# Designing an antibody Fv against the cytochrome c oxidase copper chaperone

The target is a small eukaryotic copper chaperone that helps supply copper to cytochrome c oxidase.

Target sequence: MAGKEPTSTKANGTEGPVLGKSGKRICCSCPTTKKARDLCVVNKGEDHCKDVIEAHKACLRSEGFTVK

The binder is an antibody Fv, with its VH and VL each numbered sequentially along the chain.

Starting design: VH: QVQLVQSGAEVKKPGSSVKVSCKASGGGRTFVLKAYSWVRQAPGQGLEWMGGILPILDLDNYAQKFQGRVTITADESTSTAYMELSSLRSEDTAVYYCARLNDTATMDVWGQGTTVTVSS VL: DIQMTQSPSSVSTSVGDRVTITCRASQDIDINLAWYQQKPGKAPKLLIYDADTLQSGVPSRFSGSGSGTDFTLTISTLQPEDFATYYCQQNLGLPYTFGGGTKVDIK

Here is the predicted structure of the unmutated complex.
């Protein structure tokens, strides 16, 4: 698991935004793709949900978040 | 109903490391979808956020104070989060809590706490 | 980091009293504030999130208010089980930070 820079670092420019363009934190952003991902994972397990997981990550990137 | 059960108390020497576990039970496949935080409380003191993890996104974050000394991981197969704190000092003596975050980014489920005592 | 300043640090009070606890953020956090209750030897318990929304199962005598930098937790009619330490916490930005706590003790 590649590490993420702590958001509390004093170093400028290494952290992504705290809030996305919609004004929400990463945990809570992109509700439509998040709901689709969550339903898939609950019903089928993570290994069978790569497409919906990637769709949600793409939405998070469009919000300005740094997501692998 | 999800419960977080933490590993037992630890007594450590300065300079060593401790790894505390936090097993989520009762949530089914939702473990990977939720964020988990680690919060500590020194004797007679307030609450201090150390860091957290969101397994589905492979995302971990740390408070600057703990940068370089704390590592937070998750094992999806056992629904268990871990916090490892290295280079322990006496001021690291505290109760360490894990907590699950809800969709409003607040800590709605807490483990029972793990007492870590660092003594020379 | 966003500093959270809580006052008072303690209050001595009686069952039935109205208790007001305040929390001030060092910068505008909108409504990104939670309140927790902690009893000795126990983990904290979420009471209020988004500044004014009660967590499920929390009695209606607890209420929260405020936005921006100034926030208040109110216990309208204190019950014996409400003697505890209360913490505010901002969840706008990382690191999440807590107020210093307010201990509510029996007079």
């Amino acid at each position: 698991m590649a590490g993420k820079e702590p958001t509390s670092t004093k170093a400028n420019g290494t952290e992504g935004p705290v809030l996305g363009k919609s004004g929400k934190r990463i945990c809570c952003s992109c509700p439509t793709t998040k709901k689709a991902r969550d339903l898939c994972v609950v019903n089928k397990g993570e290994d069978h949900c790569k497409d919906v997981i990637e769709a949600h990550k793409a939405c998070l990137r469009s919000e300005g978040f740094t997501v692998k | 109903q999800v419960q977080l059960v933490q590993s037992g108390a630890e007594v450590k020497k300065p300079g060593s490391s401790v790894k505390v576990s936090c097993k989520a039970s009762g949530g089914g496949r939702t473990f990977v979808l939720k964020a988990y935080s680690w919060v500590r409380q020194a004797p007679g003191q307030g609450l201090e956020w150390m860091g957290g993890i969101l397994p589905i996104l492979d995302l971990d974050n740390y408070a600057q104070k703990f940068q370089g000394r704390v590592t937070i991981t998750a094992d999806e197969s056992t629904s268990t989060a871990y916090m490892e704190l290295s280079s322990l000092r006496s001021e690291d003596t505290a109760v360490y809590y894990c907590a699950r975050l809800n969709d409003t980014a607040t800590m709605d489920v807490w483990g029972q706490g793990t007492t870590v005592t660092v003594s020379s | 980091d966003i500093q959270m300043t809580q006052s008072p640090s303690s209050v001595s009070t009686s069952v039935g009293d109205r208790v007001t606890i305040t929390c001030r953020a060092s910068q505008d956090i909108d409504i990104n504030l939670a309140w927790y209750q902690q009893k000795p030897g126990k983990a904290p318990k979420l009471l209020i999130y988004d500044a004014d929304t009660l967590q499920s199962g929390v009695p209606s005598r607890f209420s929260g208010s405020g936005s921006g930098t100034d926030f208040t937790l109110t216990i309208s009619t204190l019950q014996p089980e409400d003697f505890a330490t209360y913490y505010c916490q901002q969840n706008l930005g990382l690191p999440y930070t807590f107020g210093g706590g307010t201990k509510v003790d029996i007079k």

The site spans the target's helical residues K34, R37, D38, V41, V42, I53, K57 and L60, along with loop residues such as L19, R25, I26 and E46. VH covers the helices, while VL reaches L19 and R25.

All structures and outcomes here come from computation, and no affinity has been measured. Each mutant is made from the best design so far, called the template, and compared with it.

## CDR-H2 and the other VH loops

How do VH I56V, L59Y, D60E and D103E together affect binding strength?

Result: Predicted binding strength falls sharply. In the template, VH I56 packs against the target's R37, E46 and I53, VH L59 rests on I26, and VH D103 forms a salt bridge with K34. VH D60 has no lasting contact. The mutant cannot be placed reliably on the target. Valine shortens one packing side chain, tyrosine enlarges another, and glutamate lengthens both acids, but their effects cannot be separated. The starting design remains the template.

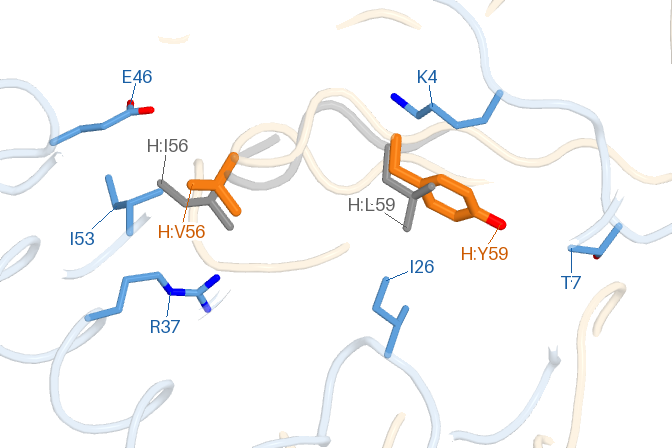
VH I56V and L59Y near the target's I26, R37, E46 and I53, with old side chains in gray, new ones in orange and target residues in blue. Throughout, dashed lines are the polar contacts of just the one model drawn; some don't hold up in repeat predictions, and the text doesn't count them.

Is the VH N61S mutant likely to gain or lose affinity?

Result: It is predicted to lose a great deal. N61, in CDR-H2, makes no consistent contact with the template's target, yet with serine the model finds no dependable binding position. The contacts do not explain this loss, and the template is unchanged.

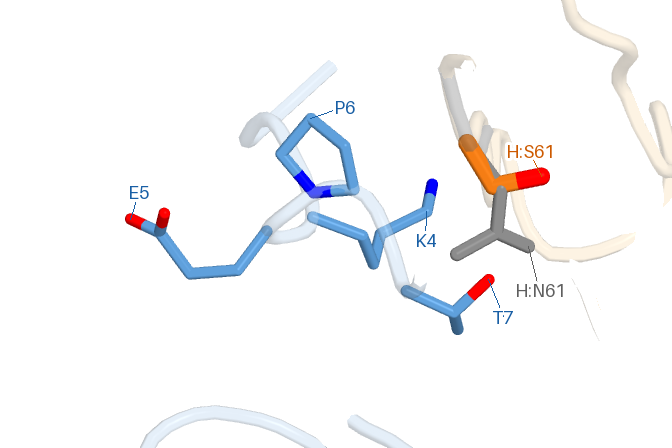
VH N61S beside the target's K4, E5, P6 and T7.

Does VH L57G bring stronger binding than the template's?

Result: No, modelled binding is far weaker. This CDR-H2 leucine packs against the target's I26, K57 and L60, and the glycine mutant has no clear docking arrangement. Glycine removes the nonpolar side chain and loosens the backbone, either of which could undo the fit. Leucine stays.

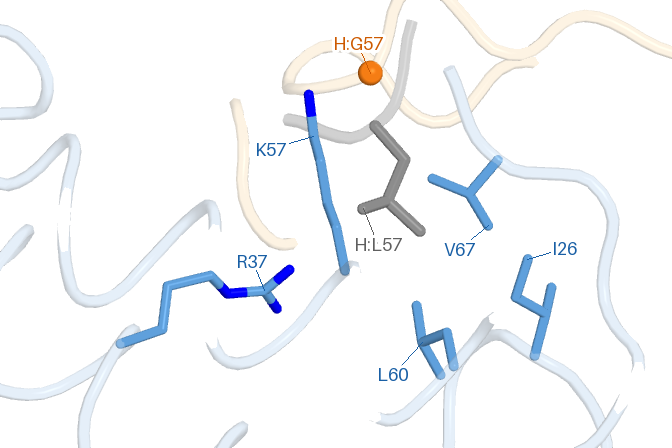
VH L57G with the target's I26, K57 and L60.

What does VH D60N do to binding strength?

Result: Computed binding strength drops steeply. D60 has no regular partner on the target, and the mutant's placement is uncertain. Asparagine keeps roughly the same shape but removes the charge. That charge might matter to CDR-H2 or to the approach of a lysine-rich target, though no contact demonstrates it. The mutation is dropped.

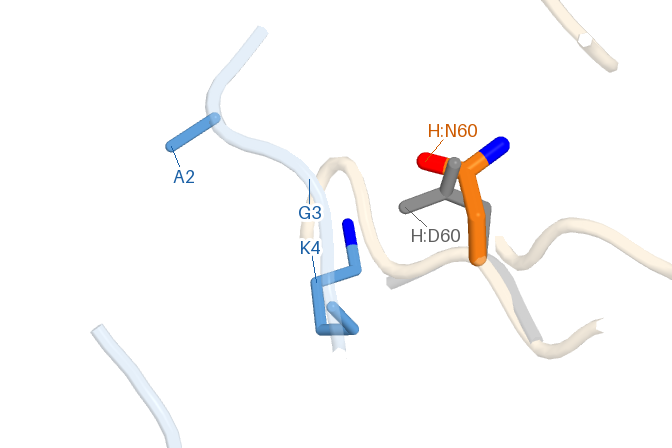
VH D60N near the target's A2, G3 and K4.

Should we expect VH I56W to gain or lose affinity?

Result: A large loss is expected. Isoleucine fits against the target's I53 and the side chains of R37 and E46, whereas the tryptophan mutant yields no trustworthy complex. The much larger ring system probably crowds this space, so added hydrophobic surface need not help. The template keeps I56.

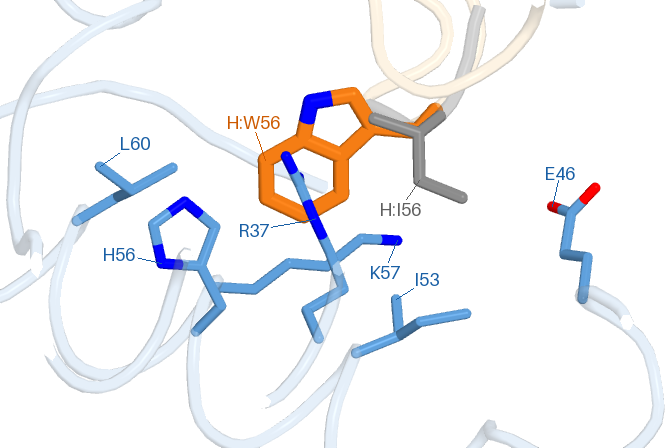
VH I56W among the target's R37, E46, I53 and K57.

Does VH D60Q bind more strongly than the template?

Result: No, it is predicted to bind much more weakly. Glutamine is neutral and longer than aspartate, and again the binder has no well-defined position. Both amides have now fared badly here, which suggests an indirect role for D60 that the contacts leave unexplained. Aspartate is retained.

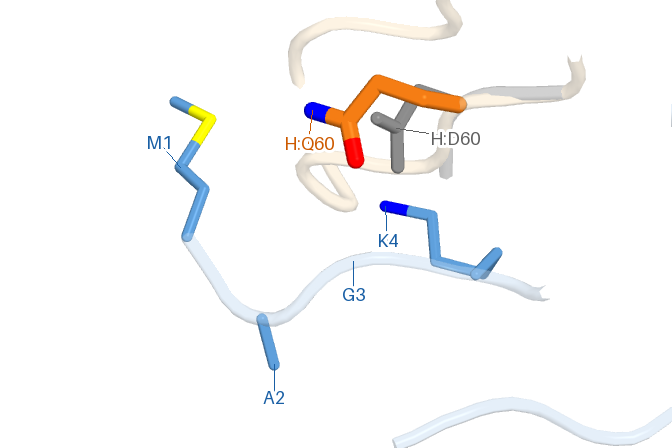
VH D60Q near the target's M1, A2, G3 and K4.

What is the combined impact of VH R29S, L59Q and N61Y with VL L94Q?

Result: Modelled binding strength decreases greatly. VH R29, in CDR-H1, lies against the target's V41, V42, K44 and G45 and hydrogen bonds to the backbone of V42 and N43. VH L59 packs on I26, while VH N61 and VL L94 have no stable contacts. The mutant does not dock convincingly. Shortening the arginine and making L59 polar are both plausible causes, but this mutant isolates neither. None of these mutations is carried forward.

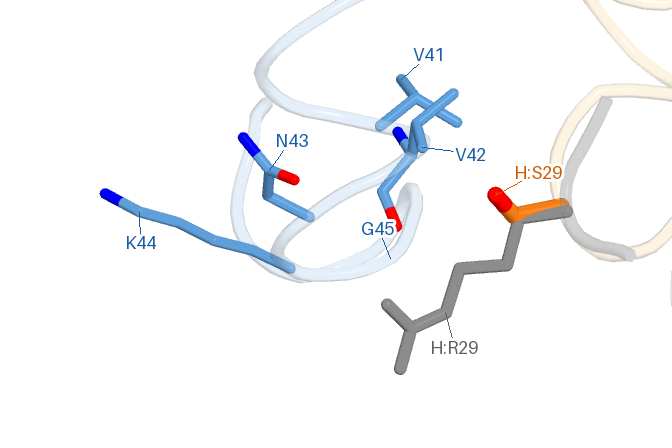
VH R29S beside the target's V41, V42, N43, K44 and G45.

## Around the target's R25, K34 and V42

Is VL N91I likely to gain or lose affinity?

Result: Likely neither, as predicted affinity is about the same. This CDR-L3 residue hydrogen bonds to the target's R25 through its backbone, and isoleucine keeps that bond even though the binder shifts. A backbone contact can survive a very different side chain, which probably explains the tolerance. The template keeps N91.

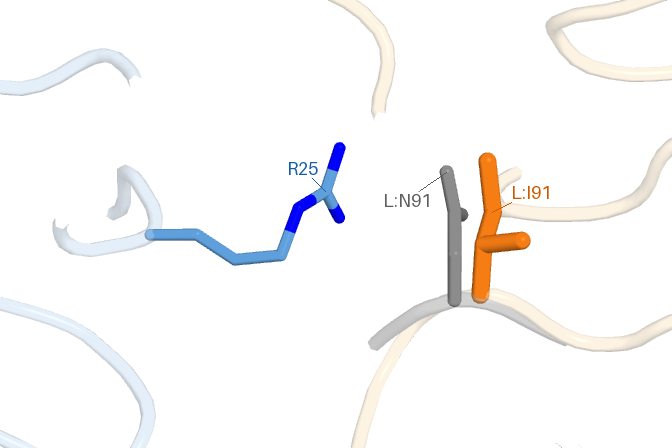
VL N91I next to the target's R25.

Does VH R29S on its own give stronger binding than the template's?

Result: No, computed binding weakens drastically. The packing along the target's V41, V42, K44 and G45, and the hydrogen bonds to its backbone, give way to an unresolved placement. Serine is presumably too short to do either job. This mutation alone is enough for a large predicted loss, although the mutations that accompanied it earlier may also be harmful. R29 stays.

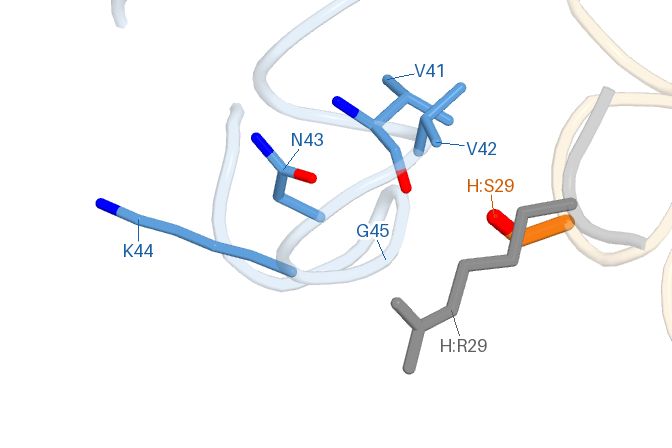
VH R29S with the target's stretch from V41 to G45.

How does VH D103K change binding strength?

Result: Predicted binding strength is greatly reduced. D103, in CDR-H3, pairs with the target's K34, and the lysine mutant cannot be positioned with confidence. Reversing the charge likely turns attraction into repulsion. The charge-preserving D103E appeared only alongside other mutations, so whether a longer acid would serve remains open. The template is unchanged.

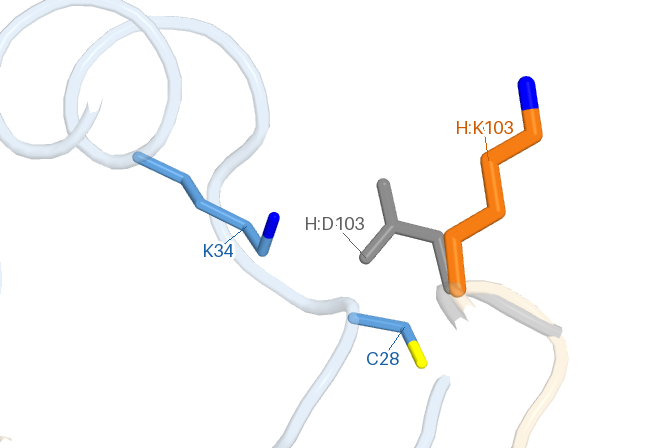
VH D103K near the target's C28 and K34.

Are VH R29K, T30E and D60T with VL D52S likely to gain or lose affinity?

Result: They are expected to lose heavily. Of the original residues, VH R29 engages the target from V41 to G45, VH T30 only grazes V42, and VH D60 and VL D52 have no persistent contacts. No reliable complex emerges for the mutant. Lysine keeps the positive charge but lacks arginine's broad hydrogen-bonding group. However, VH D60 is also sensitive to change, so the blame cannot be assigned. The starting design is still the template.

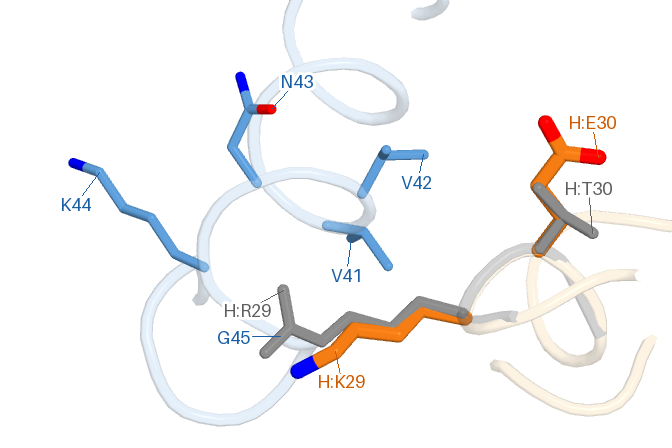
VH R29K and T30E beside the target's V41, V42, N43 and K44.

## The VL loops

Does VL L94S produce stronger binding than the template's?

Result: Yes, stronger binding is predicted. Neither leucine nor serine holds a steady contact from this CDR-L3 position, but the binder shifts and VL N91 gains a hydrogen bond to the target's R25. The benefit seems indirect: a small polar side chain may let the loop settle more favorably. This mutant becomes the template.

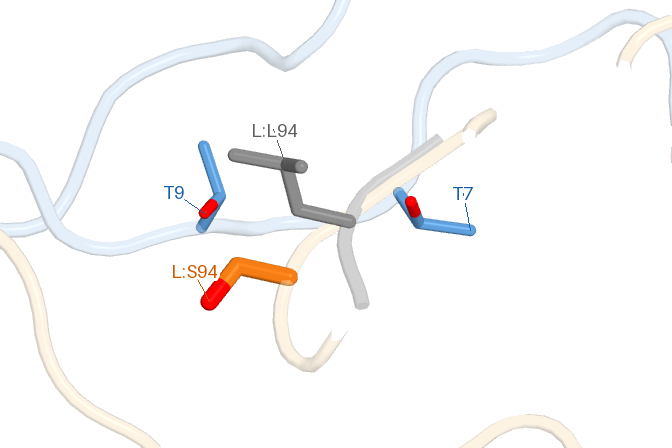
VL L94S near the target's T7 and T9.

What effect does VL D28Q have on binding strength?

Result: Modelled binding strength is essentially unaffected. Neither side chain at this CDR-L1 position keeps in touch with the target, so losing the charge apparently costs little. The template remains the VL L94S design.

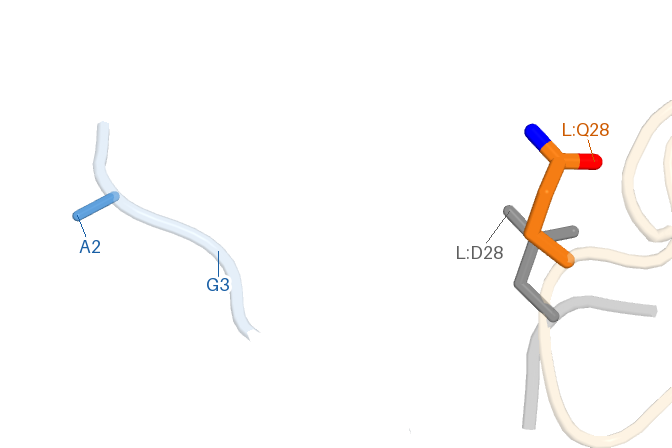
VL D28Q near the target's A2 and G3.

Is VL L92F likely to gain or lose affinity?

Result: It is predicted to gain. In CDR-L3, leucine packs against the target's L19, while phenylalanine reaches both V18 and L19. The wider ring plausibly covers more of this nonpolar patch.

The binder also moves. VH D58 gains a salt bridge with the target's K68, VH A105 packs against C27 and VL N32 against R25, while VH L57 loses touch with I26. The improvement may therefore reflect the new arrangement as well as the ring. VL L92F joins L94S in the template.

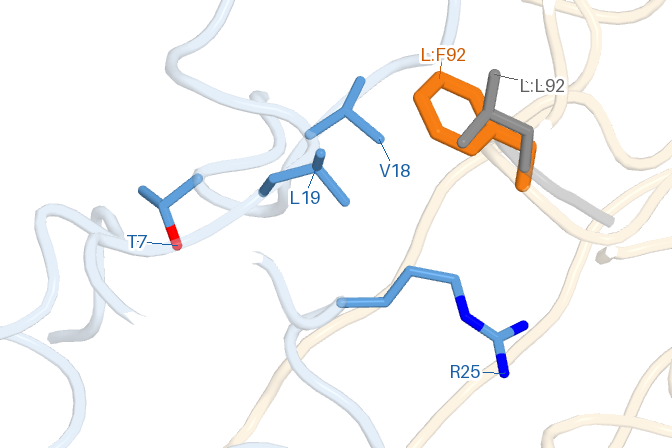
VL L92F with the target's V18, L19 and R25.

## Where VH and VL meet the target's loops

Do VH V32P, N61S and T104G with VL N32F bind more strongly than the template?

Result: Yes, computed binding is stronger, and the binder shifts again. VH P32, like the valine before it, only brushes the target's V41 and E46. VH N61 lightly touches T9 in the template, whereas S61 packs against K10. VH G104 keeps the backbone hydrogen bond that threonine makes to R25. VL F32 gives up asparagine's hydrogen bond to R25 but still packs against it, and an aromatic ring can suit arginine's flat, charged end.

No single mutation can take the credit. VH N61S alone was strongly unfavorable in the starting design, so either its effect depends on its surroundings or the other mutations outweigh it. The whole set is carried forward.

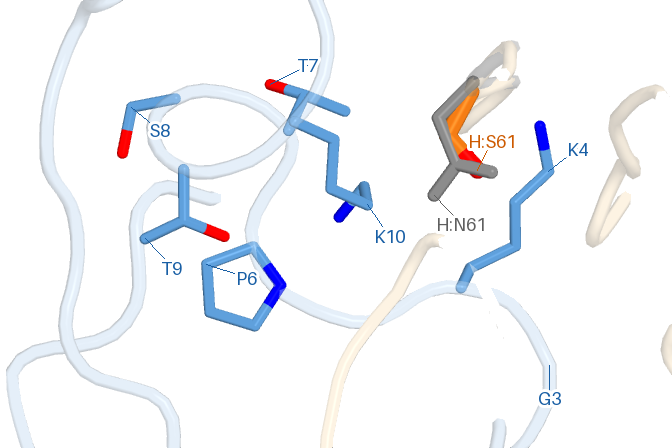
VH N61S near the target's T7, S8, T9 and K10.

## The whole interface

The best design carries VH V32P, N61S and T104G with VL N32F, L92F and L94S. It is predicted to bind far better than the starting design, and its interface is modelled with confidence.

Final design: VH: QVQLVQSGAEVKKPGSSVKVSCKASGGGRTFPLKAYSWVRQAPGQGLEWMGGILPILDLDSYAQKFQGRVTITADESTSTAYMELSSLRSEDTAVYYCARLNDGATMDVWGQGTTVTVSS VL: DIQMTQSPSSVSTSVGDRVTITCRASQDIDIFLAWYQQKPGKAPKLLIYDADTLQSGVPSRFSGSGSGTDFTLTISTLQPEDFATYYCQQNFGSPYTFGGGTKVDIK

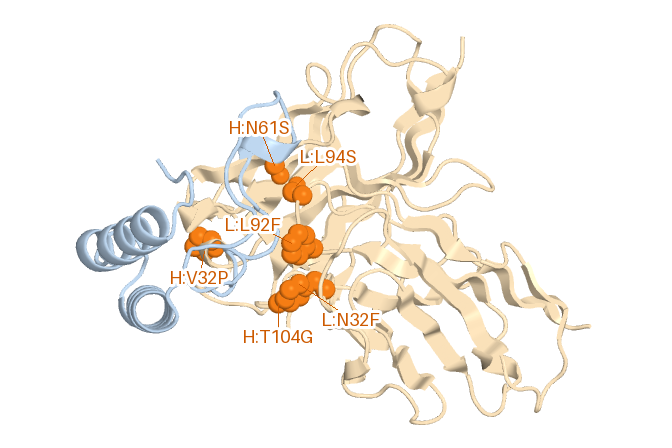
The final complex, with the target in pale blue, the binder in pale orange and side chains that differ from the start as orange spheres.

On the target's helices, the predictions favor keeping the original VH contacts. These are arginine at VH 29 for packing and backbone hydrogen bonds around V42, isoleucine at VH 56 against R37, E46 and I53, leucine at VH 57 against K57 and L60, and aspartate at VH 103 opposite K34. VH L33 also packs on D38 and V41, though it is never varied.

On the target's loops, they favor an aromatic ring at VL 92 over V18 and L19, and a small serine at VL 94, which ends up against the nearby K10. The target's R25 is held by backbone hydrogen bonds from VL 91 and VH 104 and by packing from VL F32, with some freedom in the side chains.

The predictions argue against cutting back VH R29 or L57, putting a bulky ring at VH 56, or placing a positive charge opposite K34. They also favor leaving VH D60 as it is, even though it makes no steady contact with the target.